A proline on one of the target's loops sat where two of the binder's loops met, offering them a small nonpolar ring to pack against. The target was a DUF1203 domain-containing protein, possibly just one domain of it, and the binder was a nanobody. All structures and binding effects here came from computed models of the interface, not from measurement.

Target: MTTPHPSTLRSTYLVHGTDPDQLETLRRSRIDHHGLPVQPFKDAAGDWPLRCCLADSRPGEMLAIIGWSPFPWNGAYRMSGPVVIHADGCPTAPNGALPPAFQERRQILRCYDGSHLQIYDLAVLVEPGDGLGAALDAIFADPRVELVQSFNVLAGCWSFTAARH

Starting nanobody: QVQLQESGGGLVQAGGSLRLSCAGSGRTSGISTMAWFRQAPGKEREFVSSIDSISGSTVYRDSVKGRFTIARDNAANAVYLQMNSLKPEDTAVYYCAARDYFSDRRYWGQGTQVTVSS

Computed backbone of the complex, before any changes:
């Protein structure tokens, strides 16, 4: 039986890492979103930022650096770039919330509407003192926003997606 | 939410062909992956094939490669499984699955029976 939660659920969005079913297809095919072979490696030191689970790796895990697009649609604004994943499967799954460790990270947020176009006037640089959760809440108050992609500032790598729920 | 309806199952002689269809309805604009699974009596449900709805990448279980083809019709919000050179070992209930990106959930159809007689 369904047990709907009361109105204590606060989020108008879910936070995603890599889509688990797209990633499973990629793991089975061994071909990434750039058409290149997946090349697993053993992590010696740990602390690789993983996009499948939104956590850091631990020493001894099998990882892969892959070309990945975090967009759930095609179109001119669909971008791709490198992410690191657990090569054979992820021991934990994201729960849809912004990980607490991300709250103070420095990120560029880019926003997209239901027509898959970027909403340029909502793009923002979030500094650690501003709080990433507060920035996302403000962005999703605008009903045009369907999707937000967060990027590391200098490296430019995609870090997570927030999608309207 | 996404609703999935399979069709095209039936009884076929070994060596024959069937084409399964799975039509999606409801909120389908965020479907990231569509897949076919199957379950024979007394066995666990097993993966057959998947297609990444965004990239178009396909993957197949080894035992069906070269005999089965998965394809997606974007306009119809549907996925198909063309099954050729069918064997009695392919007898199973075939299930369509789809993952909706925005709800972060996988949805399943009710299944369609495929029976391959020798």
């Amino acid at each position: 039986m369904t047990t709907p939660h009361p109105s204590t659920l606060r989020s108008t969005y879910l936070v995603h890492g890599t889509d688990p079913d797209q990633l499973e297809t990629l793991r089975r095919s061994r071909i990434d979103h750039h058409g290149l072979p997946v090349q697993p490696f053993k992590d010696a030191a740990g602390d690789w930022p993983l996009r499948c689970c939104l956590a850091d790796s631990r020493p001894g895990e099998m990882l892969a650096i892959i070309g990945w697009s975090p967009f759930p649609w095609n179109g001119a604004y669909r971008m791709s770039g490198p992410v690191v994943i657990h090569a054979d499967g992820c021991p934990t799954a994201p729960n849809g919330a912004l990980p607490p460790a991300f709250q103070e990270r420095r990120q560029i947020l880019r926003c997209y509407d239901g027509s898959h176009l970027q909403i340029y006037d909502l793009a923002v640089l979030v500094e650690p003192g501003d709080g990433l959760g507060a920035a996302l809440d403000a962005i999703f108050a605008d009903p045009r926003v369907e999707l937000v992609q967060s990027f590391n500032v200098l490296a430019g790598c995609w870090s997570f997606t927030a999608a309207r729920h | 939410q996404v609703q999935l309806q399979e069709s095209g199952g039936g009884l076929v002689q070994a060596g024959g062909s069937l084409r399964l269809s799975c039509a999606g309805s409801g909120r389908t604009s965020g479907i990231s992956t569509m897949a076919w699974f199957r379950q024979a009596p007394g066995k666990e449900r097993e993966f057959v094939s998947s297609i990444d709805s965004i990239s178009g990448s396909t993957v197949y279980r080894d035992s069906v490669k070269g005999r089965f083809t998965i394809a997606r019709d974007n306009a119809a919000n549907a996925v198909y499984l063309q099954m050729n050179s069918l064997k009695p070992e392919d007898t199973a209930v075939y299930y369509c699955a789809a993952r909706d990106y925005f709800s972060d959930r996988r949805y399943w159809g009710q299944g369609t029976q495929v029976t391959v007689s020798s």

Residues are numbered sequentially along each chain, without an antibody scheme. That proline was Pro72, and the site also took in a helical stretch from Pro20 to Ser29 and strand residues including His16, Glu146 and Ala163. Each variant was compared with the parent sequence, meaning the best design up to that point. Swaps always refer to the binder.

The first variant was T58L+R99V+F102Y. In CDR2, Thr58 had only grazed target Ser29. In CDR3, Arg99 had lain against target Pro20 and formed a salt bridge with Asp21, while Phe102 rested on Pro72, Glu146 and Ala163. With these swaps, the binder was predicted to hold the target far more loosely, and the parent stayed. No reliable pose emerged. Losing the arginine's charge was a plausible cause, though the swaps could not be judged separately.

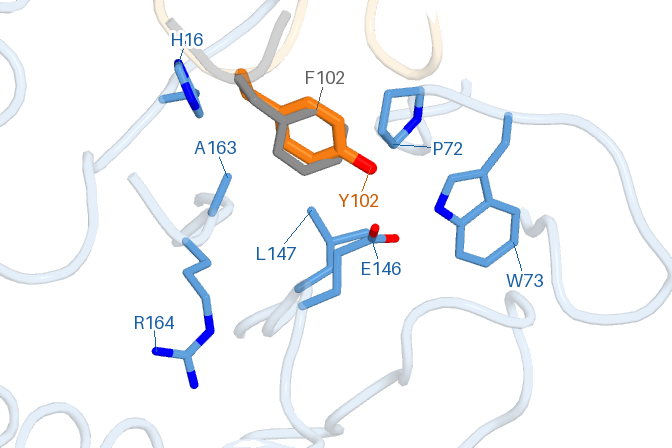
F102Y on the parent's pose near target Pro72, Glu146 and Ala163, with the old side chain gray, the new one orange and target residues blue. These views use one predicted model apiece and draw its polar contacts as dashes; the text counts only contacts that most of the models share.

D52L+I54F+R106P reached into CDR2 and CDR3. Asp52 had hydrogen-bonded to target Gln22, Ile54 had nestled against Pro72, Trp73 and Arg78, and Arg106 had paired with Asp21. In silico, affinity fell far below the parent's, and the variant was dropped. The model could not place it with confidence. Leucine and proline cannot replace those polar links, and phenylalanine needs more room than isoleucine, so any of the swaps may have hurt.

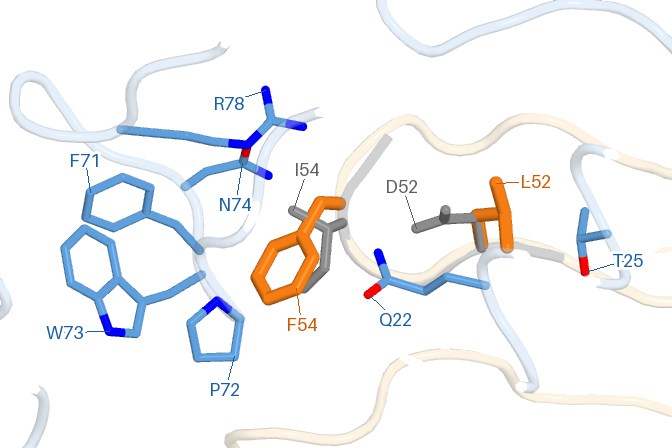
I54F and D52L on the parent's pose, with target Gln22, Pro72, Trp73 and Arg78.

F102W enlarged the CDR3 ring that lay on target Pro72, Glu146 and Ala163. The model indicated severely impaired binding, so phenylalanine stayed. With no dependable pose to inspect, the reason could only be inferred: the fused rings of tryptophan were probably too wide for the space between the target's loop and strands.

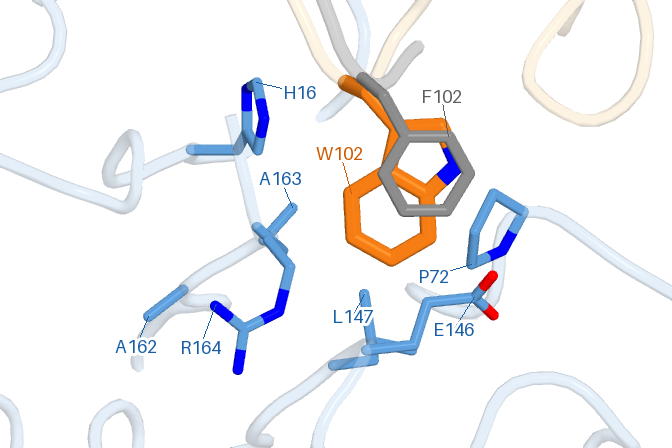
F102W on the parent's pose, among target Pro72, Glu146 and Ala163.

S32H+S50D+D52E altered a set of hydrogen-bonding residues. Ser32 in CDR1 had bonded to target Asp19, and in CDR2 Ser50 had bonded to Thr25 and Asp52 to Gln22. The swaps were expected to leave the binder much inferior to the parent, and were discarded. Its placement was uncertain. Every new side chain was larger, and Asp50 added a negative charge, so crowding or repulsion may have spoiled the fit along the helix.

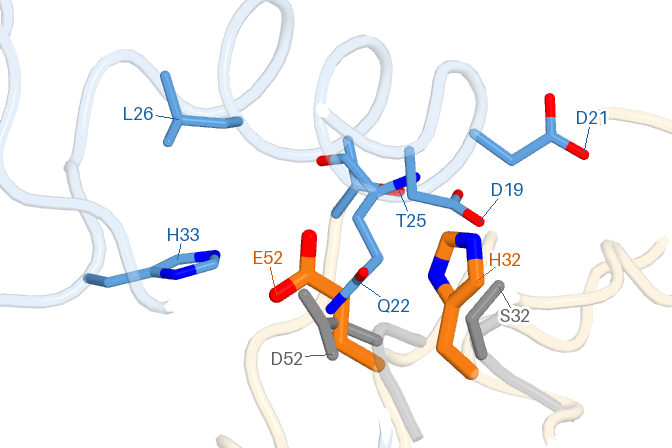
D52E and S32H on the parent's pose, beside target Asp19, Gln22 and Thr25.

F102R put a flexible, positive side chain in place of the ring on target Pro72, Glu146 and Ala163. In predicted binding, the parent had a large advantage and was kept. Arg102 only brushed Glu146, Ala163 and their neighbours, forming no salt bridge. Binder Tyr101 shifted from target His16 and Asp19 to Leu147, and binder Asp104 also left His16. The ring had apparently helped seat much of CDR3.

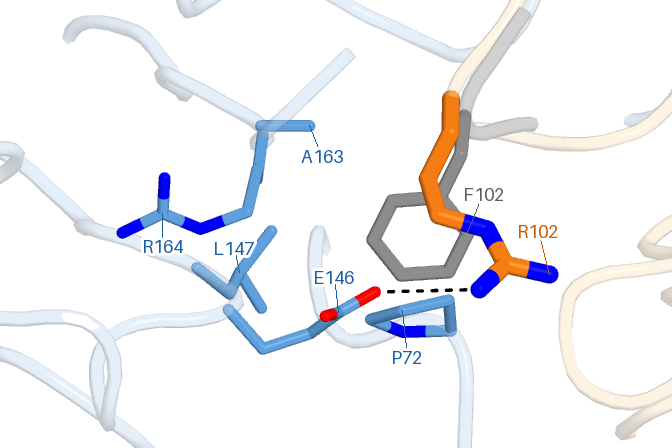
F102R with target Pro72, Glu146, Ala163 and Arg164.

I54R changed the CDR2 residue that packed against target Pro72, Trp73 and Arg78 and whose backbone bonded to Asn74. The resulting binder was computed to bind much more weakly, and the swap was rejected. No convincing complex formed. Arginine probably matched the proline and tryptophan surfaces poorly, and it may have been repelled by Arg78.

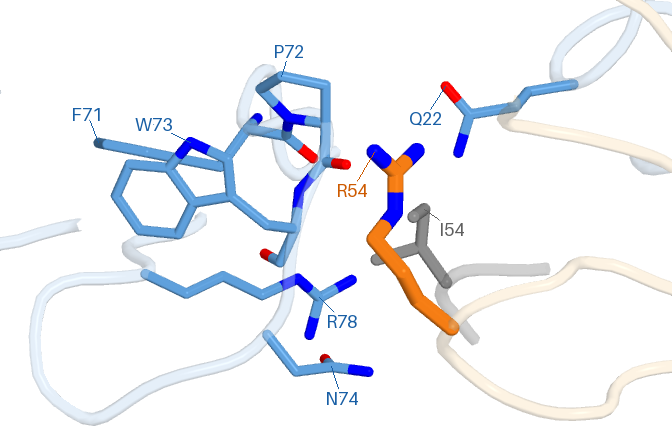
I54R on the parent's pose, facing target Pro72, Trp73 and Arg78.

S103G removed a CDR3 side chain that had made only glancing contact with target Leu14. Computed affinity improved, and this variant became the parent. Gly103 lay lightly against Leu14 and His165, while the salt bridge from binder Arg99 moved from target Asp21 to Asp19. Glycine allows backbone angles that serine disfavors, so the loop may have settled more comfortably. The contacts alone did not explain the gain.

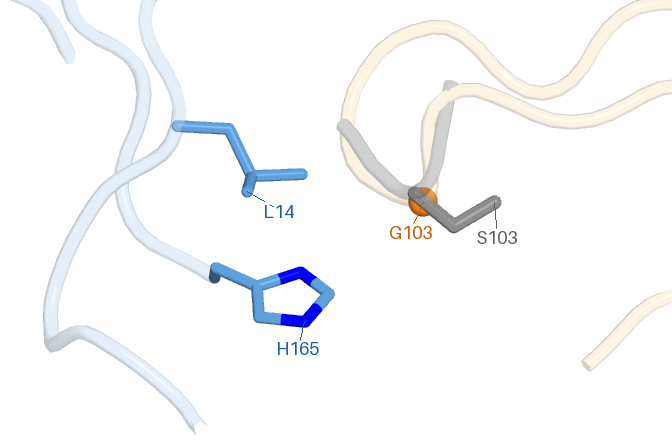
S103G near target Leu14 and His165.

S32V+I54S+T58A came next. Ser32 had contacted target Asp19 and Gln22, Ile54 the patch around Pro72, and Thr58 just the edge of Ser29. The prediction was for greatly weakened binding, so the parent was retained. The model found no trustworthy arrangement. Serine would cover little of the nonpolar surface that Ile54 had occupied, making it a reasonable but unproven suspect.

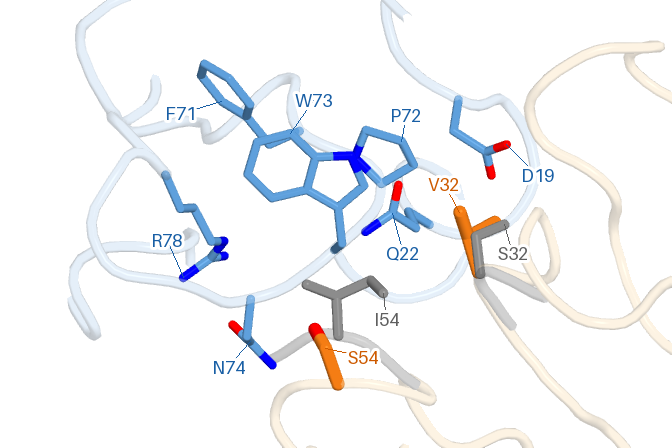
I54S and S32V on the parent's pose, with target Gln22, Pro72 and Trp73.

S32V+S57N+F102Y touched every CDR. Ser32 had bonded to target Asp19, Ser57 had skimmed Thr25, and Phe102 had sat on Pro72, Glu146 and Ala163. The combination was predicted to be superior to the parent and replaced it. Val32 gave up the hydrogen bond but packed on Gln22 and Pro72, and Asn57 bonded to the backbone of target Ile31 and Asp32. Tyr102 kept the ring's packing and added hydrogen bonds to Trp73 and Glu146, with its backbone bonding to His165. Binder Ser55 also met target His33.

No swap could take sole credit. Still, S32V and F102Y had each appeared in a losing variant, which suggested that their companions had caused those losses.

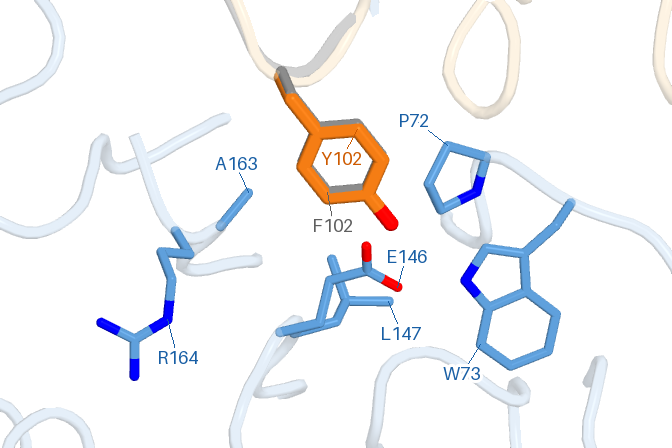
F102Y among target Pro72, Trp73, Glu146 and Ala163.

Y102G stripped away the side chain that now packed on target Pro72 and Ala163 and bonded to Trp73 and Glu146. The modelled comparison favored the parent by a wide margin, and tyrosine stayed. The variant had no well-defined pose. Glycine presumably left a gap where the ring had been, while also loosening a loop that already held Gly103.

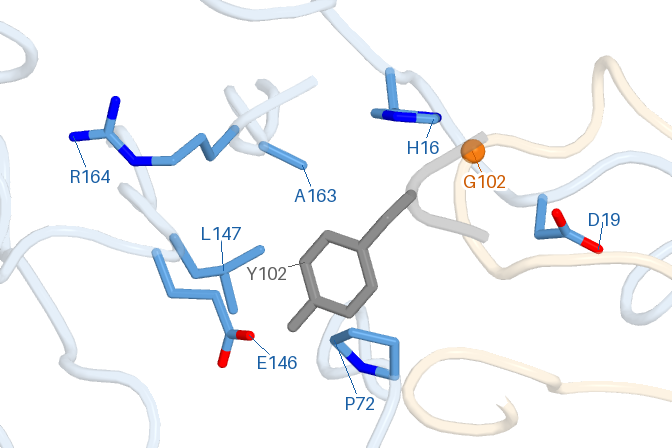
Y102G on the parent's pose, with target Pro72, Glu146 and Ala163.

S53P changed a CDR2 residue that scarcely reached target Asn74. With proline there, the binder was expected to grip far less tightly, and the swap was set aside. It could not be docked reliably, and so faint an original contact did not explain the loss. Proline restricts the backbone and lacks an amide hydrogen, so it may have distorted the turn carrying binder Asp52 and Ile54.

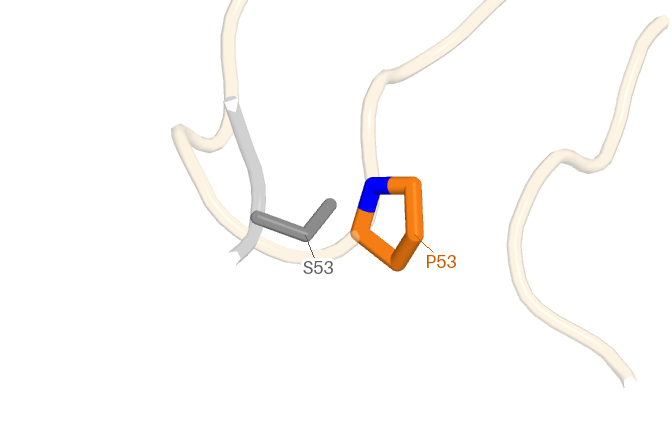
S53P, with no target residue close enough to be drawn.

T33S+R99K+R106N addressed the start of the target's helix. Thr33 in CDR1 had packed on target Asp21 and bonded to the Gln22 backbone, while Arg99 and Arg106 had formed salt bridges with Asp19 and Asp21, respectively. Affinity declined steeply in silico, so the parent stood. The pose was unresolved. Serine lacks threonine's methyl, lysine lacks arginine's flat bonding group, and asparagine has no charge, so even mild swaps may have added up.

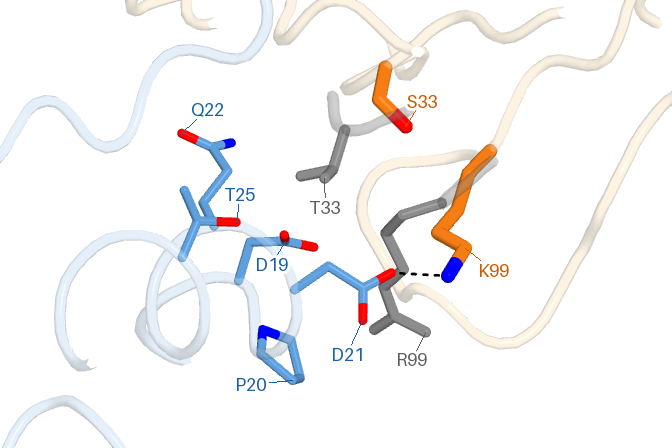
R99K and T33S beside target Asp19, Asp21 and Gln22.

S50G+I54R+R99I replaced the binder's partners for target Thr25, the Pro72 loop and Asp19, respectively. The model reported heavily impaired binding, and nothing was carried forward. No credible pose was obtained. I54R had already fared badly alone in an earlier parent, so this result said little about the other swaps.

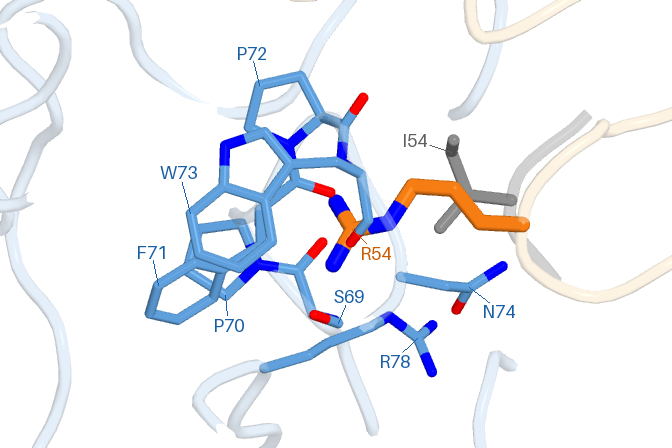
I54R on the parent's pose, near target Pro72, Trp73, Asn74 and Arg78.

R106T changed only the CDR3 arginine paired with target Asp21. It was predicted to make the binder far poorer than the parent, which remained in place. The binding mode became uncertain. A short, neutral threonine could not form that salt bridge, and the pairing was probably important, especially with Arg99 now bridging to Asp19 instead.

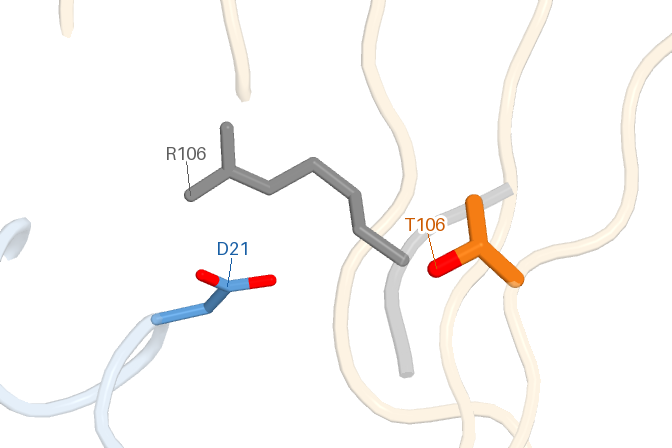
R106T with target Asp21.

D104S shortened and neutralized a CDR3 residue lying against target Leu14 and His16. The computed advantage went heavily to the parent, so aspartate was kept. Ser104 made no lasting target contact. Hydrogen bonds also vanished elsewhere, between binder Thr33 and target Gln22, binder Asp52 and target His33, and binder Tyr102 and target Trp73. Such scattered losses suggested that Asp104 helped position the whole binder.

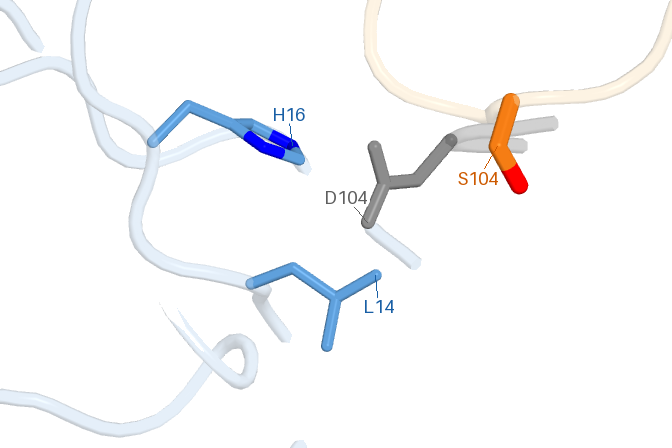
D104S beside target Leu14 and His16.

V32M+I54D+Y102H changed a group of residues that all packed on target Pro72, with Val32 also touching Gln22, Ile54 touching Trp73 and Arg78, and Tyr102 bonding to Glu146. Predicted binding became much looser, and the variant was abandoned. It lacked a reliable pose. Aspartate and histidine would make the proline's surroundings more polar, which may have outweighed any attraction between Asp54 and target Arg78.

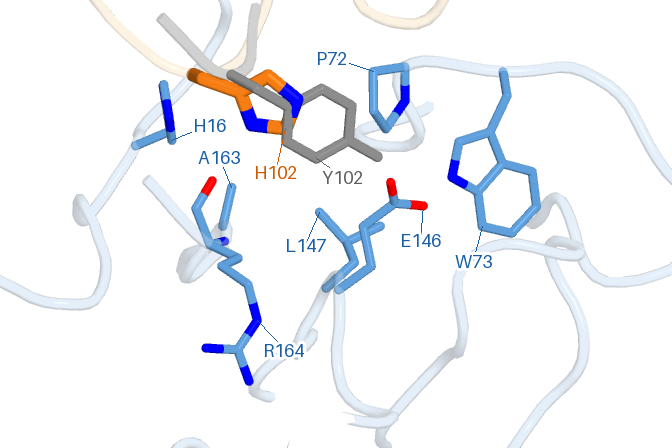
Y102H on the parent's pose, among target Pro72, Trp73 and Glu146.

V32Y+I54T+Y102W revisited the same residues around target Pro72. Modelled affinity dropped sharply relative to the parent, which was retained. Again the complex was poorly defined. Tryptophan at 102 had already been unfavorable alone, and a bulky Tyr32 or a smaller, more polar Thr54 may have compounded the misfit.

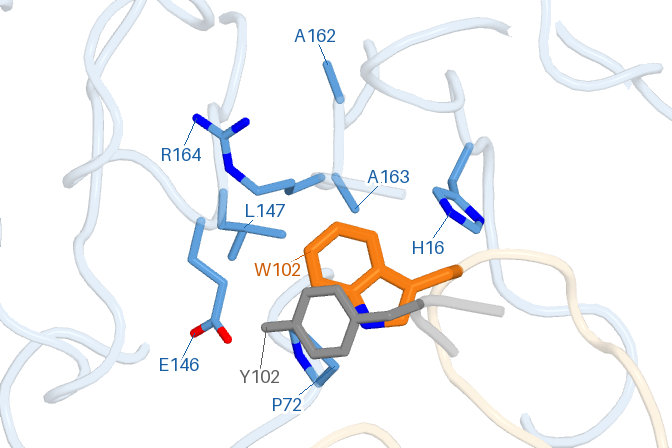
Y102W on the parent's pose, with target Pro72, Glu146 and Ala163.

V59A trimmed a CDR2 side chain that rested on target Thr25, Arg28 and Ser29. The model predicted improved binding, and the swap was adopted. Ala59 touched the same residues, so the contacts gave no clear explanation. A smaller side chain may have let the binder lie more easily against the helix.

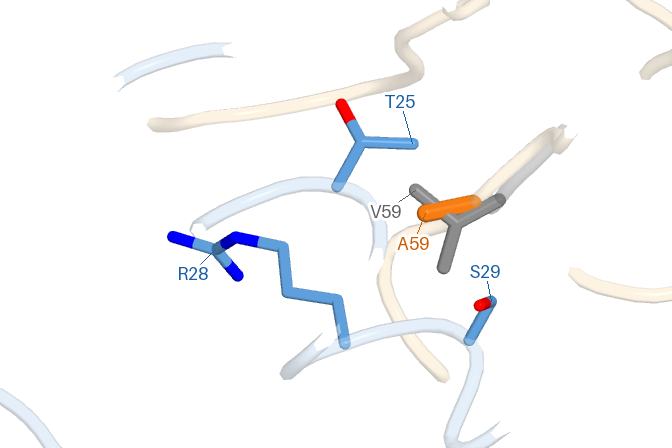
V59A against target Thr25, Arg28 and Ser29.

That variant was the best overall, carrying S32V+S57N+V59A+F102Y+S103G. It had a confidently modelled interface and was predicted to bind far better than the starting nanobody.

Final nanobody: QVQLQESGGGLVQAGGSLRLSCAGSGRTSGIVTMAWFRQAPGKEREFVSSIDSISGNTAYRDSVKGRFTIARDNAANAVYLQMNSLKPEDTAVYYCAARDYYGDRRYWGQGTQVTVSS

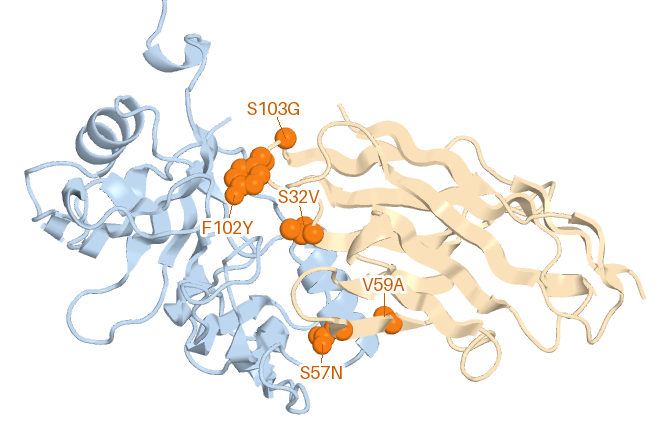
The whole final complex, with the target pale blue, the binder pale orange and side chains that differ from the start as orange spheres.

For this target, the predictions favored closely fitted packing around Pro72. That meant a single six-membered ring at binder position 102, with tyrosine able to bond to target Glu146, along with isoleucine at 54 and, less certainly, valine at 32. Binder Tyr101 also packed there but was never varied. The target's acidic Asp19 and Asp21 were met by arginines at 99 and 106, although only 106 was tested alone, and aspartate was preferred to serine at 104, beside target Leu14 and His16.

Along the target's helix, the favored design kept short hydrogen-bonding residues at binder positions 33, 50 and 52, with Asn57 reaching the loop beyond, though none was tested singly. Smaller residues helped at 59 and 103. The predictions argued against tryptophan, arginine or glycine at 102, arginine at 54, proline at 53, and giving up the charged side chains at 104 and 106.